A tryptophan on a target helix is the most distinctive residue of this site, with a phenylalanine, a glutamate, a lysine and a loop proline in the same patch. The target is a Pseudomonadota protein annotated as a transporter, possibly just one domain of it, and the binder is a 114-residue nanobody. All structures and binding effects here are computed rather than measured, so they may be mistaken.

Target sequence: MSTPETPPPAPPASKPTQPRNPLHGVTLEAMVVGLADYFGWDELGQQIPIRCFQIDPSVGSSLKFLRKTPWAREKVESLYLFMLRDQRRNAQD

Starting nanobody: QVQLVESGGGLVQAGGSLRLSCAASGSSSSIKYRGWYRQAPGKQRELVAAIGRGEPPYYADSVKGRFTLSRDNAKNTVYLQMNSLKPEDTAVYYCNVLASGDYWGQGTQVTVSS

Computed backbone of the complex, before any changes:
């Protein structure tokens, strides 16, 4: 799964219309809520195969683990950026 | 681009040991995360062990005390030492690296016979 950060896209079909850091102002809670709404918990647990997304998942229990686990937050951020690109692509219909 | 080369899998009797290796190569210089996952037939992929920058290793409860994750930063390689193997450890084991992107190895089969 992909990259945050930015870059420059992988030369993607389109660029974000947002500031250079698309995670600017986005809290961890907002990312988890957004991912759960977009993918559903089952698909989220397949995309990021960690226990808090696979076993009795909830926003609260996920935040408890993620706040203590920097590597897991990095994976969440990476998937969230992927979701934003996917949402822009779908909205161009 | 990061390329991952996994090795060390194979067939082993219950109670035995294996060491998996995952070497990362390519142009990425900033690795945020290295981990091992596994997937048994008909089951979802699950985390086995993970290590971030400046963090102690994390282990799934099912492998604590039996598996040890270590790294050699000079070689961009992580190792998973698997001791006291059980038939339920049988799975394809995948290396995962998060850097500029999220990269996955092709997987290496571990089979533990009773």
């Amino acid at each position: 799964m992909s990259t945050p950060e930015t870059p420059p896209p992988a030369p993607p079909a389109s660029k974000p219309t947002q500031p250079r850091n698309p995670l600017h102002g986005v809290t961890l809670e907002a990312m988890v809520v957004g991912l759960a709404d977009y993918f559903g918990w089952d698909e989220l647990g397949q995309q990021i195969p960690i226990r808090c997304f696979q076993i009795d998942p909830s926003v609260g229990s996920s935040l408890k683990f993620l706040r203590k686990t920097p590597w897991a937050r990095e994976k969440v951020e990476s998937l969230y950026l992927f979701m934003l690109r996917d949402q822009r692509r779908n909205a161009q219909d | 681009q990061v390329q991952l080369v996994e090795s060390g899998g194979g067939l082993v009797q219950a109670g035995g040991s294996l060491r998996l290796s995952c070497a990362a190569s390519g142009s990425s210089s900033s690795i945020k995360y290295r981990g091992w996952y596994r997937q048994a037939p008909g089951k979802q992929r699950e985390l086995v062990a993970a290590i971030g920058r400046g963090e102690p290793p994390y282990y799934a409860d099912s492998v604590k005390g039996r598996f040890t994750l270590s790294r050699d930063n000079a070689k961009n390689t992580v190792y998973l030492q698997m001791n006291s193997l059980k038939p339920e450890d049988t799975a394809v084991y995948y290396c995962n690296v998060l850097a500029s992107g999220d990269y996955w190895g092709q997987g290496t089969q571990v089979t533990v016979s009773s």

Numbering runs sequentially along each chain, without an antibody scheme. The tryptophan is the target's Trp71. Mutations are always in the nanobody, and each candidate is compared with the working design, the best one so far.

## Candidate 1: A50V

Ala50 in CDR2 rests against the target's Trp71. With valine there, predicted affinity increases, and A50V enters the working design. Val50 keeps the same partner, and its extra methyl groups probably fill the space beside the indole ring better. The pose also shifts, moving the nanobody's Tyr33 from the target's Lys75 to Glu74.

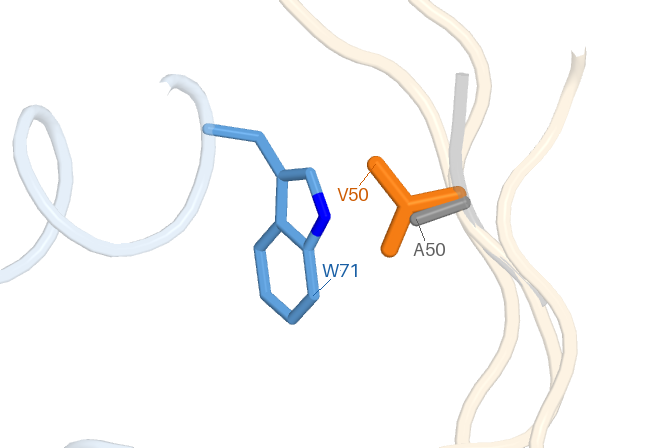
A50V beside the target's Trp71, with the earlier binder laid onto the new pose, the old side chain in gray, the new one in orange and target residues in blue. Throughout, dashed lines are the polar contacts of just the one model drawn; the text follows the consensus of the predictions, so the two can differ.

## Candidate 2: Y33I

Tyr33 in CDR1 now lies against the target's Trp71 and Glu74. Isoleucine is expected to hurt badly, so tyrosine stays. The complex cannot be modelled with confidence, leaving no contacts to interpret. One guess is that a side chain branching right next to the backbone fits poorly here.

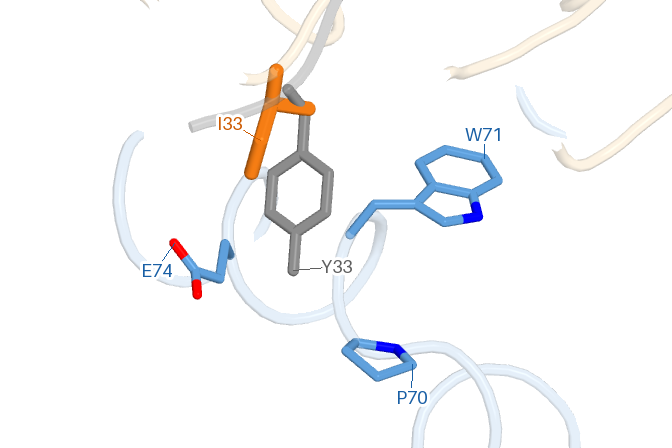
Y33I laid onto the earlier design's pose, with the target's Pro70, Trp71 and Glu74.

## Candidate 3: S100T

Ser100 in CDR3 only grazes the target's Ala13 and Ser14. Predicted binding is essentially unchanged with threonine, and the mutation is not kept. Thr100 brushes the target's Ser78 instead, which suggests an edge position where an added methyl group has little to rest on.

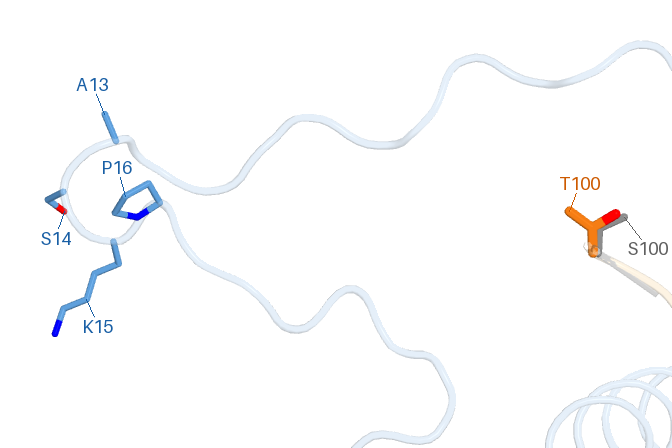
S100T with target residues Ala13, Ser14, Lys15 and Pro16.

## Candidate 4: Y58V

This mutation replaces CDR2's Tyr58, whose ring packs against the target's Phe65 and Trp71. The modelled interaction gets weaker, so Tyr58 remains. Valine hardly reaches Trp71 and loses Phe65, probably because it is too short to span them. The pose shifts, and hydrogen bonds disappear between the nanobody's Gln44 and the target's Gln54, and between the backbones of the nanobody's Leu47 and the target's Pro49.

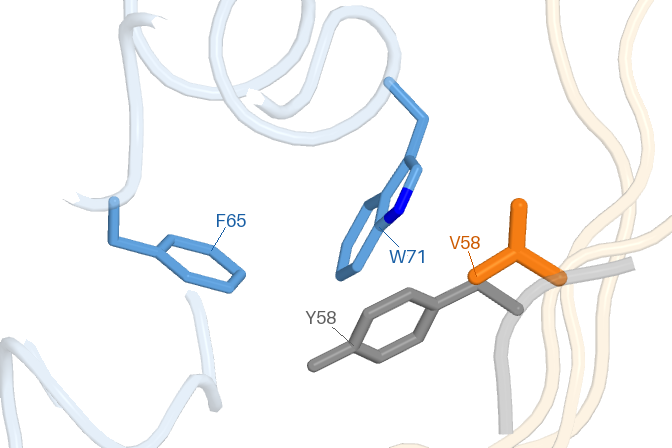
Y58V next to the target's Phe65 and Trp71.

## Candidate 5: S100A

Alanine removes the hydroxyl from Ser100, which has only glancing contact with the target's Ala13 and Ser14. Predicted affinity stays about level, and serine is retained. Like threonine, alanine just skims the target's Ser78, so the hydroxyl appears to contribute little.

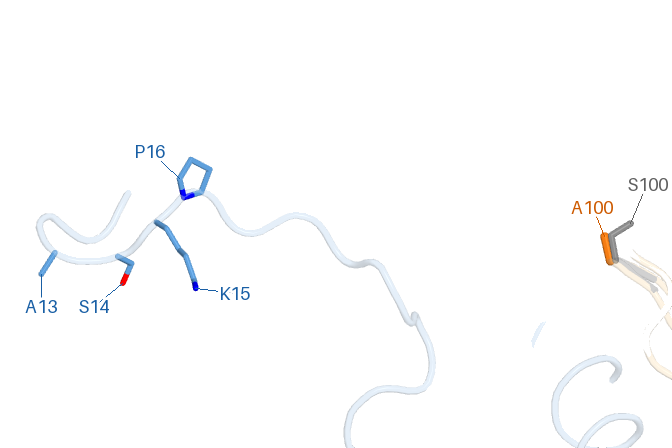
S100A with the target's stretch from Ala13 to Pro16.

## Candidate 6: Y58L

Leucine takes the place of Tyr58 against the target's Phe65 and Trp71. Predicted affinity is much lower, and the mutation is dropped. No reliable pose emerges. Hydrophobicity alone seems insufficient here, perhaps because a flat ring suits these aromatic neighbours better than a branched chain does.

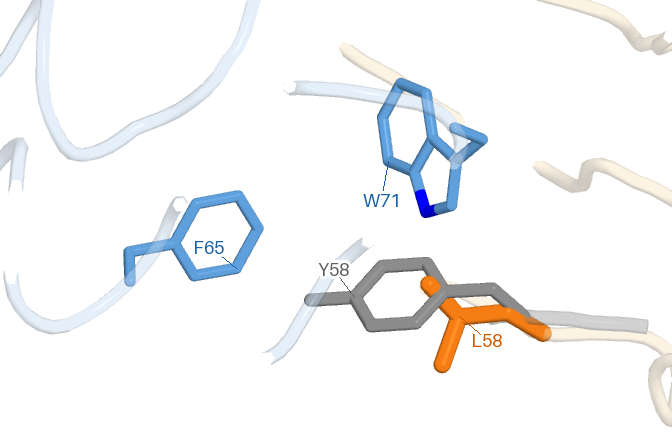
Y58L alongside target residues Phe65 and Trp71.

## Candidate 7: Y58W

Tryptophan offers a larger aromatic group where Tyr58 meets the target's Phe65 and Trp71. Predicted binding is sharply reduced, so the working design keeps tyrosine. With no trustworthy pose, the cause is uncertain, but the indole may be too bulky or differently shaped for this spot.

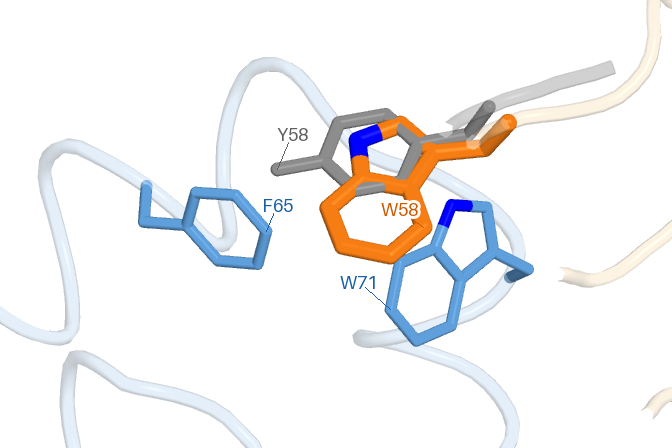
Y58W with the target's aromatic pair, Phe65 and Trp71.

## Candidate 8: R34M

Arg34 in CDR1 has no steady contact with the target. Changing it to methionine is expected to help, and R34M joins A50V in the working design. Met34 makes no steady contact either, so the contacts do not explain the gain. The pose shifts, and an indirect effect on how CDR1 sits is one possibility.

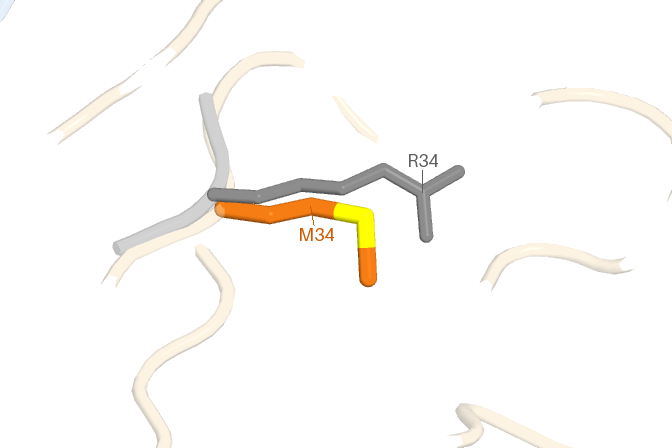
R34M, with no target residue close enough to be drawn.

## Candidate 9: Y33L

Leucine replaces Tyr33, still in contact with the target's Trp71 and Glu74. Predicted binding is about the same, and the mutation is not adopted. Leu33 packs against Trp71 and Lys75, while the nanobody's Leu98 picks up the target's Ser78. A ring is apparently optional here. Leucine branches farther from the backbone than isoleucine, which may explain their difference, although isoleucine was tried before R34M.

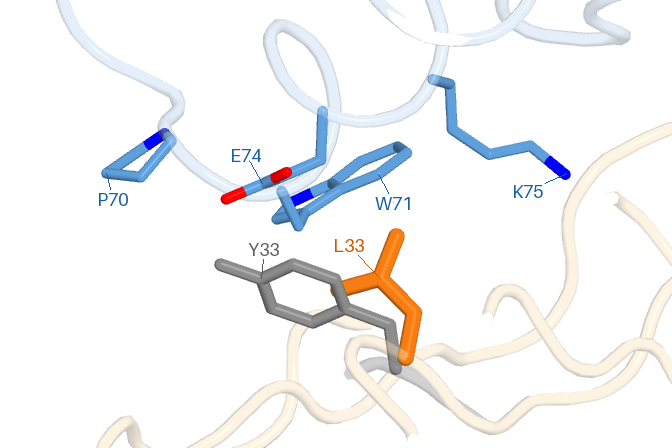
Y33L among the target's Pro70, Trp71, Glu74 and Lys75.

## Candidate 10: N96K

Asn96 in CDR3 hydrogen-bonds to the target's Lys75. With lysine in its place, predicted affinity decreases steeply, so Asn96 stays. The model finds no dependable pose. Lysine cannot accept that hydrogen bond, and it would probably bring a positive charge close to Lys75.

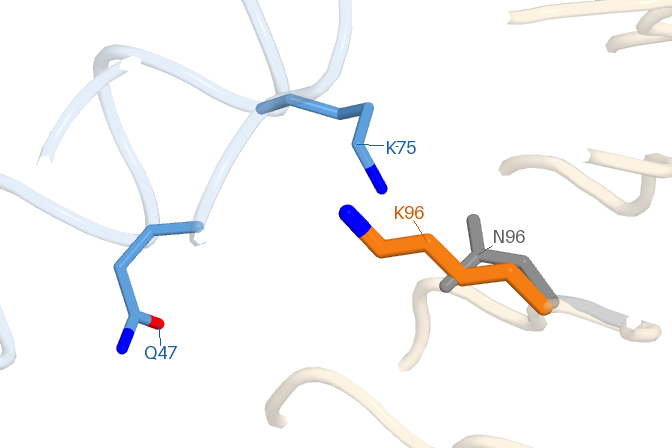
N96K laid onto the earlier design's pose, with the target's Gln47 and Lys75.

## Candidate 11: Y33K

Here lysine goes in where Tyr33 touches the target's Trp71 and Glu74. The modelled interaction gets far weaker, and the candidate is set aside. Pairing with Glu74 looks plausible on paper, but no convincing complex forms. A long, charged side chain may be hard to accommodate between Trp71 and the target's own Lys75.

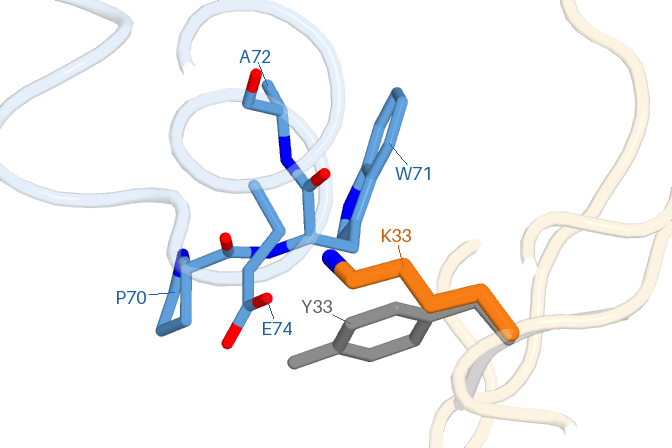
Y33K laid onto the earlier design's pose, near the target's Pro70, Trp71, Ala72 and Glu74.

## Candidate 12: Y58K

Lysine now replaces Tyr58 on the target's Phe65 and Trp71. Predicted affinity is lower, and tyrosine is kept. Lys58 makes only faint contact with Trp71, and the backbone hydrogen bond from the nanobody's Leu47 to the target's Pro49 is lost. A flexible chain seems unable to reproduce the ring's packing.

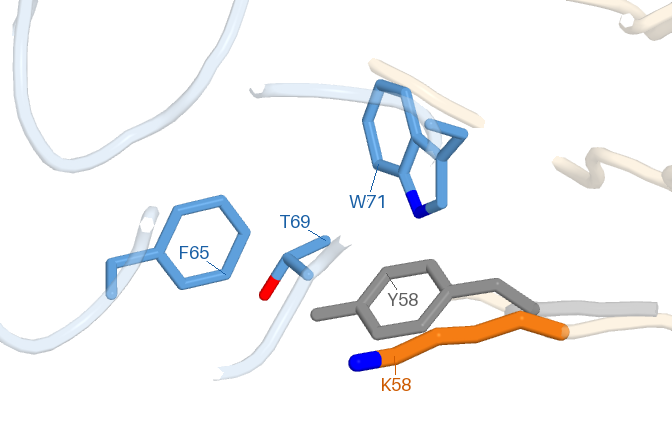
Y58K with target residues Phe65, Thr69 and Trp71.

## Candidate 13: D102E

Asp102 in CDR3 forms a salt bridge with the target's Lys75, and glutamate extends it by one methylene. This is expected to hurt considerably, so aspartate remains. Glu102 still makes the salt bridge, but the nanobody's Trp104 loses its packing on the target's Pro49. The extra length may disturb the base of CDR3, even with the charge preserved.

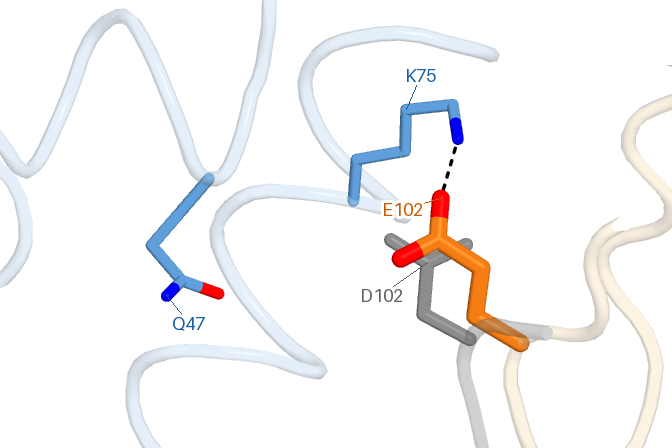
D102E near the target's Gln47 and Lys75.

## Candidate 14: Y33N

Asparagine puts a small amide where Tyr33 packs against the target's Trp71 and Glu74. Predicted binding is improved, and Y33N is carried forward with A50V and R34M. Asn33 still packs on Trp71, while hydrogen-bonding to its backbone and to Glu74. In the shifted pose, the nanobody's Glu55 gains contact with the target's Pro70, and its Lys32 loses a salt bridge to Glu74. The new hydrogen bonds, which leucine's side chain could not supply, likely help outweigh that loss.

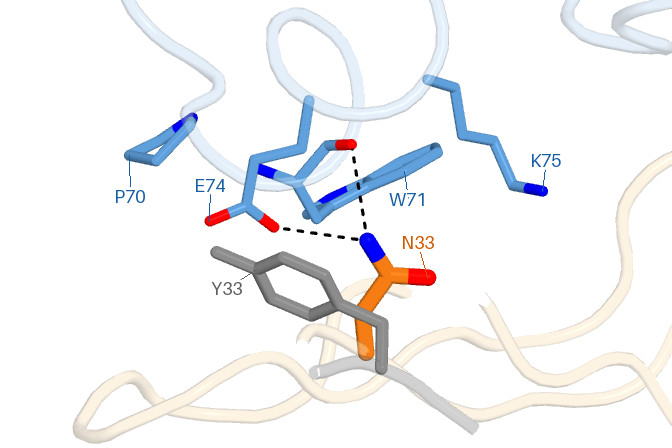
Y33N with the target's Pro70, Trp71, Glu74 and Lys75.

## Candidate 15: L98Y

Leu98 in CDR3 lies against the target's Glu74 and Lys75. With tyrosine, predicted affinity is far lower, so leucine stays. Tyr98 retains that packing, adds contact with Ser78, and hydrogen-bonds to Ser78 and the Glu74 backbone. However, the pose shifts and the nanobody's Asn33 loses its hydrogen bonds to Trp71 and Glu74. The larger ring seems to gain its contacts at the expense of more valuable ones.

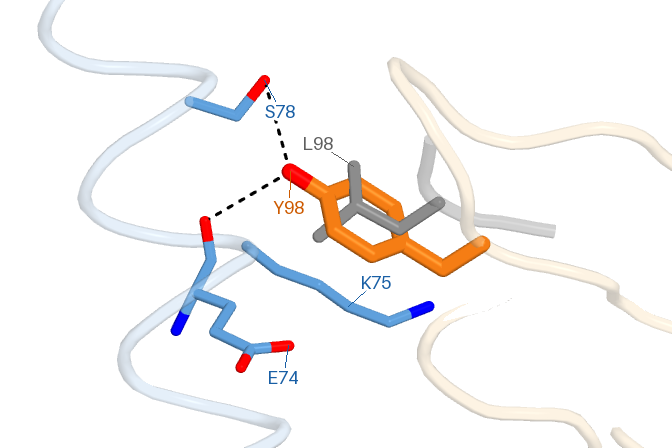
L98Y beside the target's Glu74, Lys75 and Ser78.

## Candidate 16: N96D

Aspartate adds a negative charge at Asn96, which hydrogen-bonds to the target's Lys75. Predicted binding is greatly reduced, and the mutation is discarded. Asp96 does form a salt bridge with Lys75, but the pose shifts and the nanobody's Gln44 loses its hydrogen bond to the target's Gln54. Since Asp102 already pairs with that lysine, another carboxylate may be unfavorable. Taken with N96K, this suggests a preference for a neutral side chain.

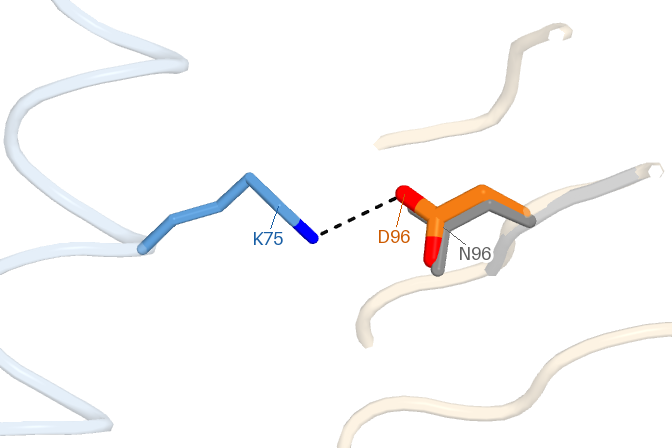
N96D and the target's Lys75, with the earlier binder laid onto the new pose.

## The final design

The best design overall is A50V+R34M+Y33N, from candidate 14. Its predicted affinity is much higher than the starting nanobody's, and its interface is modelled with confidence.

Final nanobody: QVQLVESGGGLVQAGGSLRLSCAASGSSSSIKNMGWYRQAPGKQRELVAVIGRGEPPYYADSVKGRFTLSRDNAKNTVYLQMNSLKPEDTAVYYCNVLASGDYWGQGTQVTVSS

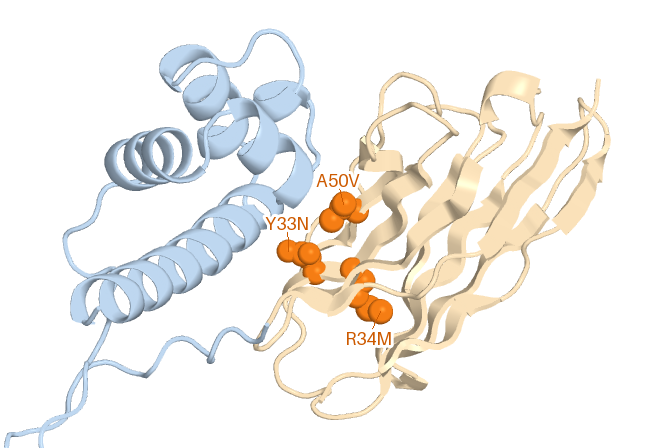
The whole final complex, with the target in pale blue, the binder in pale orange and side chains that differ from the start as orange spheres.

## What this target wants

The predictions favor close-fitting side chains around the target's Trp71. On the nanobody, that means valine over alanine at 50, tyrosine at 58 to reach Phe65 as well, and asparagine at 33 to hydrogen-bond with the Trp71 backbone and Glu74. Around the target's Lys75, they favor neutral Asn96, the short carboxylate of Asp102 and the moderate bulk of Leu98. Methionine is preferred to arginine at 34 for unclear reasons, while 100 tolerates the small residues tried.

The framework also carries the modelled interface. The nanobody's Tyr37, Arg45, Leu47 and Trp104 gather around the target's Pro49, and its Gln44 and Arg45 hydrogen-bond to the target's Gln54. These positions are not mutated here, but several candidates with lower predicted affinity lose some of their contacts.

The predictions argue against isoleucine or lysine at 33, either charge at 96, tyrosine at 98, glutamate at 102, and valine, leucine, tryptophan or lysine at 58. They favor a new hydrogen bond or salt bridge only when the rest of the interface can accommodate it.